User: How does this 94-residue minibinder sit on its target, a non-specific lipid-transfer protein from Mesangiospermae?

Target: MLMRPGAMALTCPDVVKPLMQCVQYLIGEALLPAPACCDGVKQLKSMVTTPEDKRFACDCAKQAASHYPNLNDDAVRDLPNKCNSPISFPISKSIDCSTIG

Starting design: SLTKRAILLLVFLFVFIKDPELKKRVEEIIKEISKFHKKAEGMSRKEFEGKEPLLKEILELIEKLRVAVEEKDDVKEQKKYIKQIFEVAKKLNN

Structure prediction before any mutation:
Amino acid sequence: MLMRPGAMALTCPDVVKPLMQCVQYLIGEALLPAPACCDGVKQLKSMVTTPEDKRFACDCAKQAASHYPNLNDDAVRDLPNKCNSPISFPISKSIDCSTIG
Amino acid sequence: SLTKRAILLLVFLFVFIKDPELKKRVEEIIKEISKFHKKAEGMSRKEFEGKEPLLKEILELIEKLRVAVEEKDDVKEQKKYIKQIFEVAKKLNN
């Protein structure tokens, strides 16, 4: 889809589904994210455009990560840059999402 | 590891599951597998290898659950596979 419908609200499944291709990298069993994982990161970047969307996506990731305390924080933090797809909001289980402008 | 993979996949599926009771049961499964993960730190390689078939069975059931959640949106199948995963996860800690 070339443009997002104006009435469509971002949901937590929308945030998480693109990252399901990243499991091997996120658990530390691959040094680099696979092409499909990076396609997911690019998709996430394109969906998350406003400060509100960024805070919501941050909360979704943080809530999901709360069920997996052994997740590698470095892998999560480094993922966008390793995909050459830097995002303007942090992906971290330790950040205060209310600070995202 | 098979344990980390199972936990992360279940965390993803927890986000997708709509039924609150089923979400709660997936949380319980994550806790059981996480409990095993902590115990595994003290296991010999041979002891862990004895549990590996159970972890492989869990991963096969997780894939079936993923299909029931993402592709079929079939609550009856979701309940079936969640129950089966929980039964196998309890065996990890026996």

Expert: Its first helix lays I7, L8, V11, F12, V15 and F16 across a largely hydrophobic target surface that includes P13, V16, M20, V23, A64 and Y68. From its second helix, E27 hydrogen-bonds to target H67, while its third helix reaches target M20. All structures and binding changes here are computed, not measured. Each variant is built on and compared with the baseline, the best design so far.

User: What does F16A do in the binder?

Expert: It is predicted to strengthen binding and becomes the baseline. F16 spans target P13, V16, K17 and M20, whereas alanine touches only P13. Meanwhile, binder L9, F12 and L13 gain contacts with target V23, L26 and M20, respectively. The bulky ring may keep its neighbours from settling against the surface.

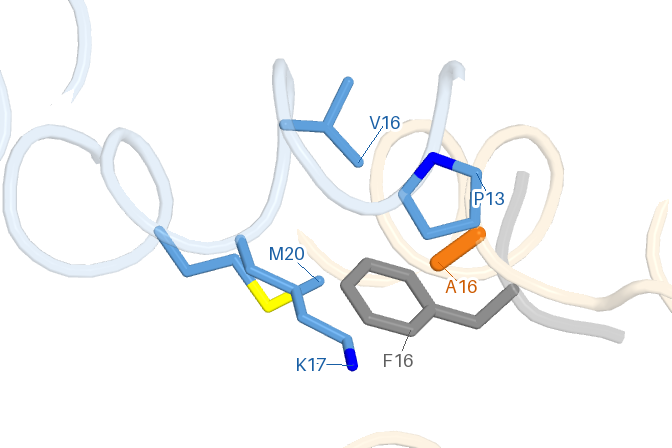
Binder F16A is shown with the old side chain in gray, the new one in orange, and target P13, V16, K17 and M20 in blue. Each close-up shows one of several predicted models, with close polar atoms joined by dashes; the description keeps to bonds found in a majority of the models.

User: What about F14M, E27L and I30A together?

Expert: Predicted binding is essentially unchanged, so the baseline stays. M14 keeps target H67 but loses Q63, L27 touches H67 without the hydrogen bond, and A30 gives up a faint contact with it. The binder seems to tolerate some variation around this histidine.

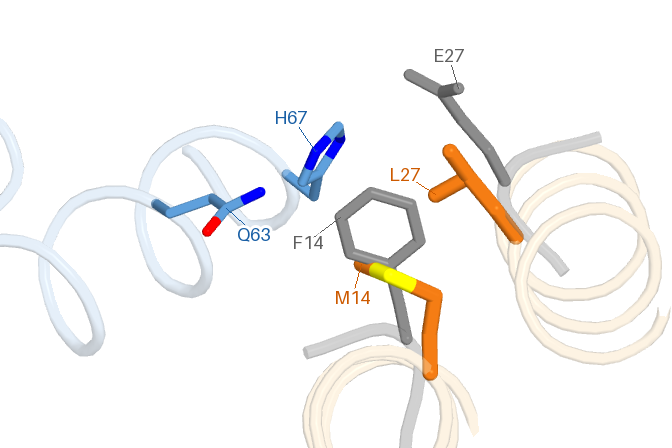
Binder F14M and E27L are shown with target Q63 and H67.

User: How does L8I fare?

Expert: It is expected to enhance affinity greatly and is carried forward. Position 8 keeps target V23 and Y68 but exchanges L26 and I27 for M20. The binder shifts, with K4 forming a salt bridge to target E29 and V11 reaching target Y68, while S1 loses its backbone hydrogen bond. Isoleucine branches closer to the backbone than leucine, which may favor this new seating.

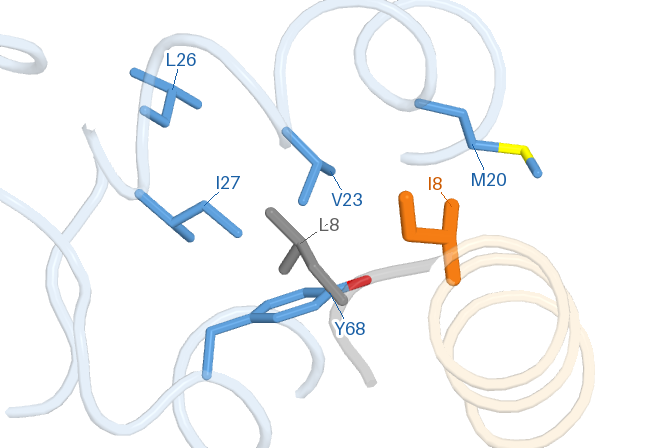
Binder L8I is shown with target M20, V23, L26, I27 and Y68.

User: And V15A with I30V?

Expert: Predicted binding is much weaker, and neither is kept. In the baseline, V15 rests against target C12, V16 and A64, and I30 against target H67. The variant cannot be placed reliably, so its contacts are unknown. Trimming both side chains plausibly removes hydrophobic support.

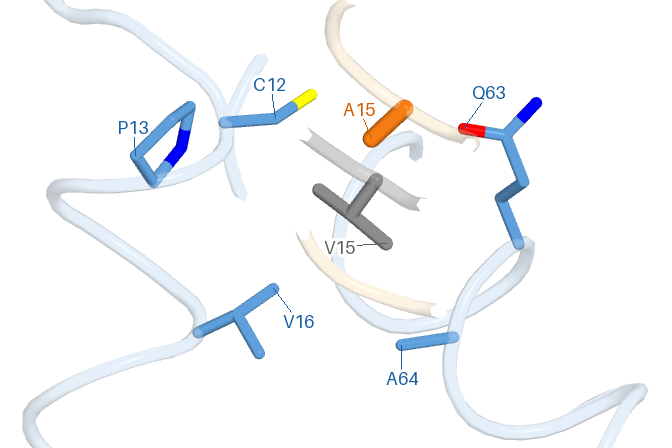
Binder V15A is shown with target C12, P13, V16, Q63 and A64.

User: What happens with F12Y?

Expert: It is predicted to weaken binding, so F12 stays. Tyrosine retains target P13, K17 and M20 but loses V16. Its added hydroxyl may be awkward to accommodate against this mostly nonpolar patch.

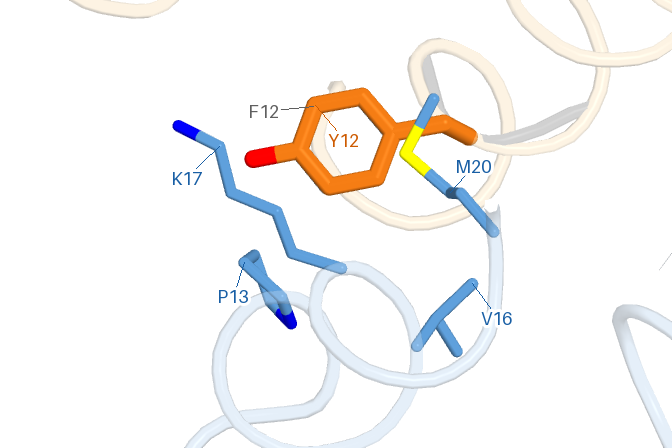
Binder F12Y is shown with target P13, V16, K17 and M20.

User: How about V11I, F12L and E70Q?

Expert: The combination is predicted to be very harmful and is dropped. I11 keeps the same partners, but L12 loses target P13 and K17, and neutral Q70 touches K17 without the former salt bridge. The binder also shifts, breaking the salt bridge from K4 to target E29. Any of these losses could contribute.

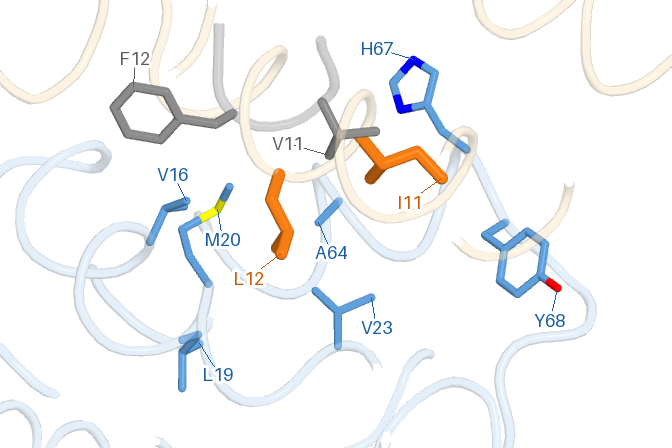
Binder F12L and V11I are shown with target residues including V16, M20, A64 and Y68.

User: What do V11S, V15Y and E70L do?

Expert: They are expected to reduce affinity sharply, leaving the baseline in place. No dependable bound arrangement emerges. Serine offers less nonpolar surface to target A64, H67 and Y68, tyrosine may crowd the site by target C12 and V16, and leucine cannot form a salt bridge with target K17.

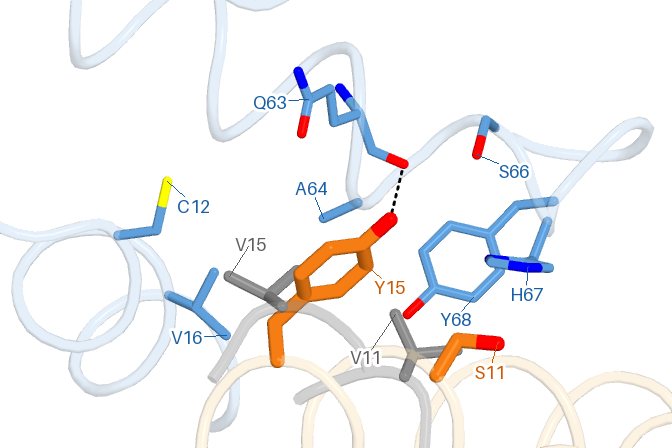
Binder V15Y and V11S are shown with target residues including C12, V16, A64 and Y68.

User: And F48Y?

Expert: It is predicted to be harmless but brings no clear gain, so it is not adopted. Neither ring at this third-helix position makes a consistent contact with the target.

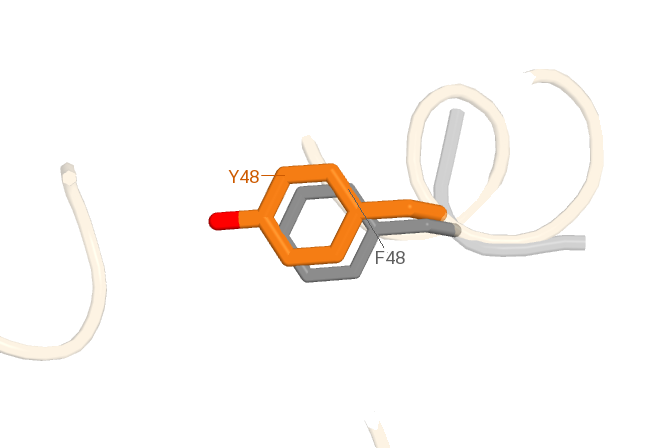
Binder F48Y is shown with no target residue close enough to draw.

User: What comes of K4R, F12M and E27P?

Expert: Predicted binding is greatly reduced, and the variant is set aside. Its placement is too uncertain to assign contacts. Arginine keeps the charge that pairs with target E29, but methionine removes the ring lying across target P13, V16, K17 and M20. Proline cannot reproduce E27's hydrogen bond to target H67 and may distort the binder's second helix.

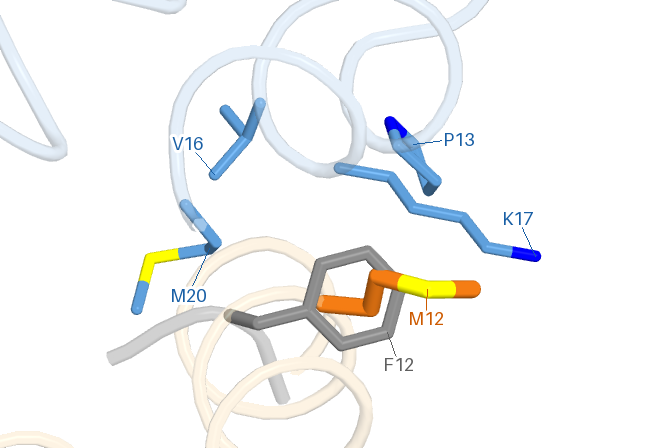
Binder F12M is shown with target P13, V16, K17 and M20.

User: What about L9F, F12I and A16I?

Expert: Together they are predicted to weaken binding severely and are discarded. In the baseline, L9 and A16 only graze target M20 and P13, while F12 contacts both. Enlarging the flanking residues while removing the central ring may spoil the fit, though there is no reliable bound structure to confirm that.

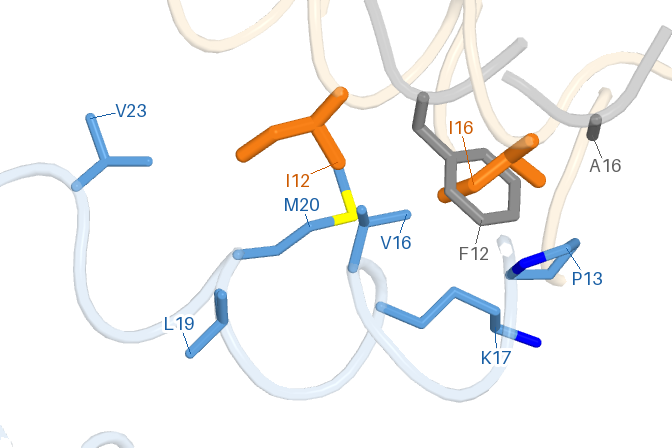
Binder F12I and A16I are shown with target residues including P13, V16, K17 and M20.

User: How does H37F do?

Expert: It is expected to reduce affinity, so the baseline is unchanged. Neither side chain at this second-helix position consistently touches the target here, so the contacts do not explain the result.

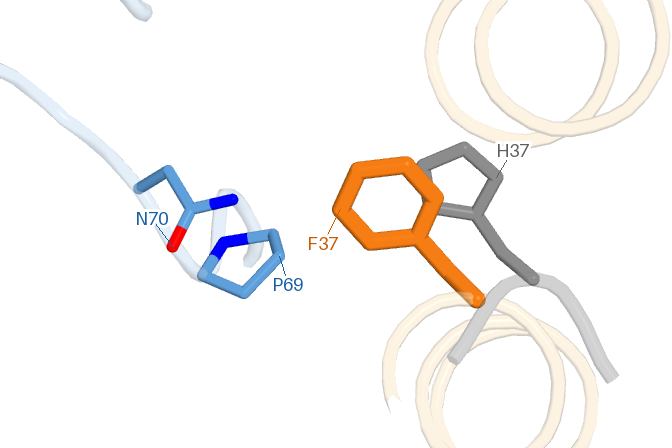
Binder H37F is shown with target P69 and N70.

User: And K4L with L9Y?

Expert: Predicted binding is stronger, and both join the baseline. Position 4 trades its salt bridge with target E29 for contact with Q24 and I27. Y9 settles against target M20, which L9 only brushes, and binder H37 gains a hydrogen bond to target E29. These gains apparently outweigh the lost charge pair, though neither substitution can be credited alone.

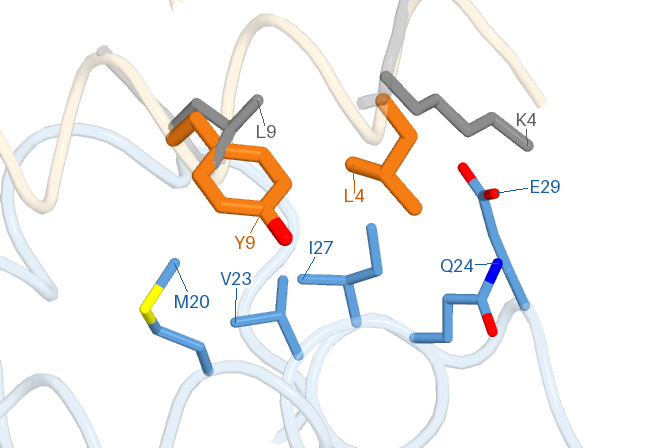
Binder K4L and L9Y are shown with target M20, V23, Q24, I27 and E29.

User: What is the effect of L4G and E27Q?

Expert: The pair is predicted to be harmful and is not kept. Glycine loses leucine's contacts with target Q24 and I27, and H37's hydrogen bond to target E29 disappears. Position 27 only skims target H67 before and after in this comparison. The missing leucine is therefore a plausible cause, but it is not isolated.

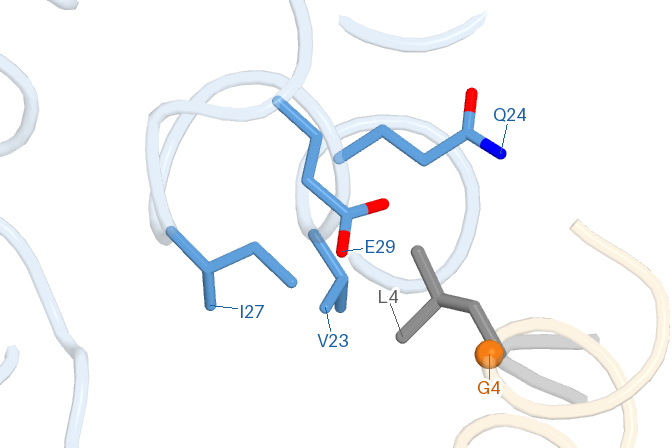
Binder L4G is shown with target V23, Q24, I27 and E29.

User: How do I7L, S34V and H37F fare?

Expert: They are predicted to strengthen binding and form the new baseline. L7 lies against target Y68, which I7 scarcely reaches, and V34 and F37 both meet target P69. Position 37 loses its hydrogen bond to target E29, and V11 loses target H67. Added nonpolar coverage of the target's Y68–P69 loop may explain the gain. Since H37F alone is predicted to be harmful on an earlier baseline, it either depends on its surroundings or is outweighed by its partners.

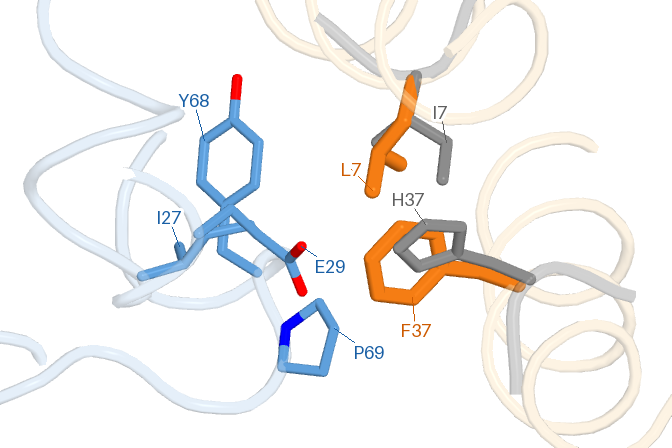
Binder H37F and I7L are shown with target I27, E29, Y68 and P69.

User: What about F12Q, V15F and I30S?

Expert: Predicted binding is reduced, so the baseline holds. F15 adds target Q63 and S30 hydrogen-bonds to target H67, but Q12 loses target P13 and K17. Binder I8 and Y9 also lose target V23 and M20, respectively, and E27 loses its hydrogen bond. The new contacts apparently do not compensate.

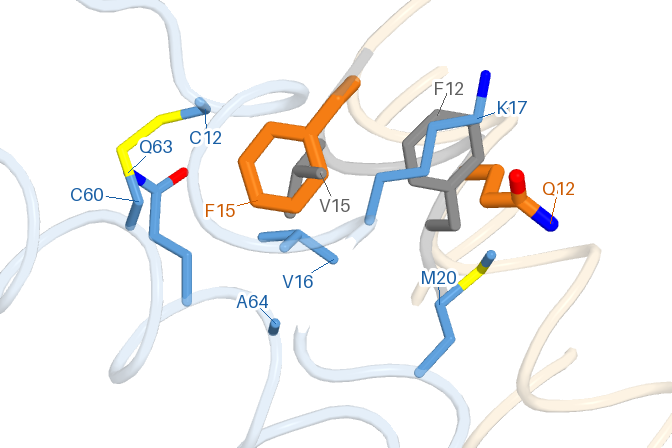
Binder V15F and F12Q are shown with target residues including C12, V16, M20, Q63 and A64.

User: And I8F, V34I and E70Y?

Expert: These are expected to reduce affinity greatly and are not carried forward. The binder has no well-defined position on the target. Phenylalanine may overfill I8's site among target M20, V23 and Y68, isoleucine adds bulk beside target P69, and tyrosine removes the charge facing target K17. Their effects cannot be separated.

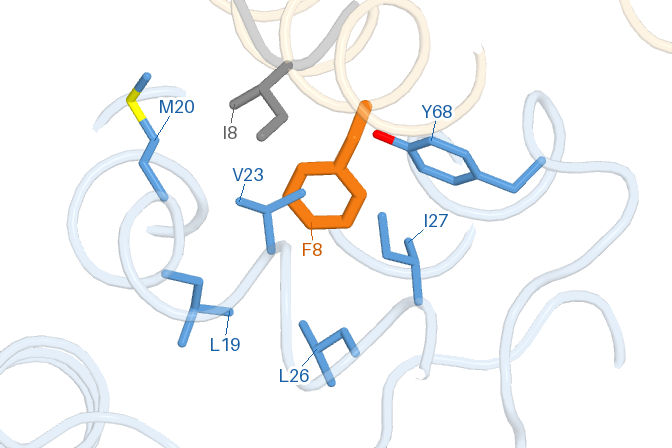
Binder I8F is shown with target residues including M20, V23, I27 and Y68.

User: Which design is best overall?

Expert: The baseline carrying K4L, I7L, L8I, L9Y, F16A, S34V and H37F. Its predicted binding is much stronger than the starting design's, and its interface is modelled with confidence.

Final design: SLTLRALIYLVFLFVAIKDPELKKRVEEIIKEIVKFFKKAEGMSRKEFEGKEPLLKEILELIEKLRVAVEEKDDVKEQKKYIKQIFEVAKKLNN

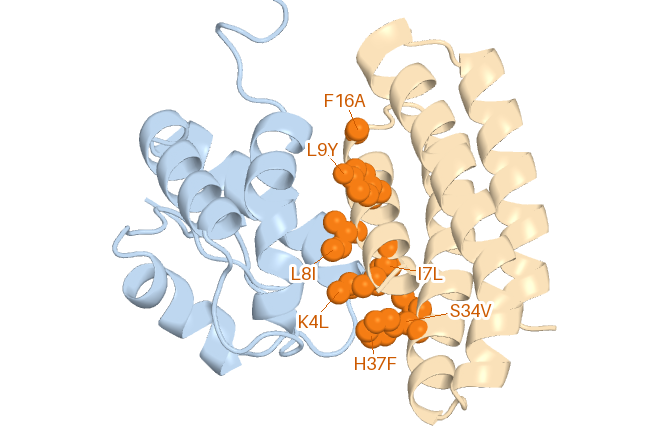
The whole final complex is shown with the target in pale blue, the binder in pale orange and the side chains that differ from the start as orange spheres.

User: What does this target want from a binder?

Expert: The predictions favor a closely fitted hydrophobic face on the binder's first helix. Single substitutions give the clearest preferences: isoleucine over leucine at 8, against target M20, V23 and Y68; phenylalanine over tyrosine at 12, across target P13, K17 and M20; and alanine over phenylalanine at 16.

Grouped substitutions give more tentative support to L4 by target I27, Y9 on target M20, compact V11 and V15 around target A64, and nonpolar L7, V34 and F37 along target Y68 and P69. They also favor keeping acidic E70 opposite target K17, whereas E27's hydrogen bond to target H67 appears dispensable.

The predictions argue against bulk at binder position 16 and against replacing F12. With less certainty, they also discourage aromatic rings at 8 or 15, shrinking 4, 11 or 15, putting proline in the second helix, and removing the negative charge at 70.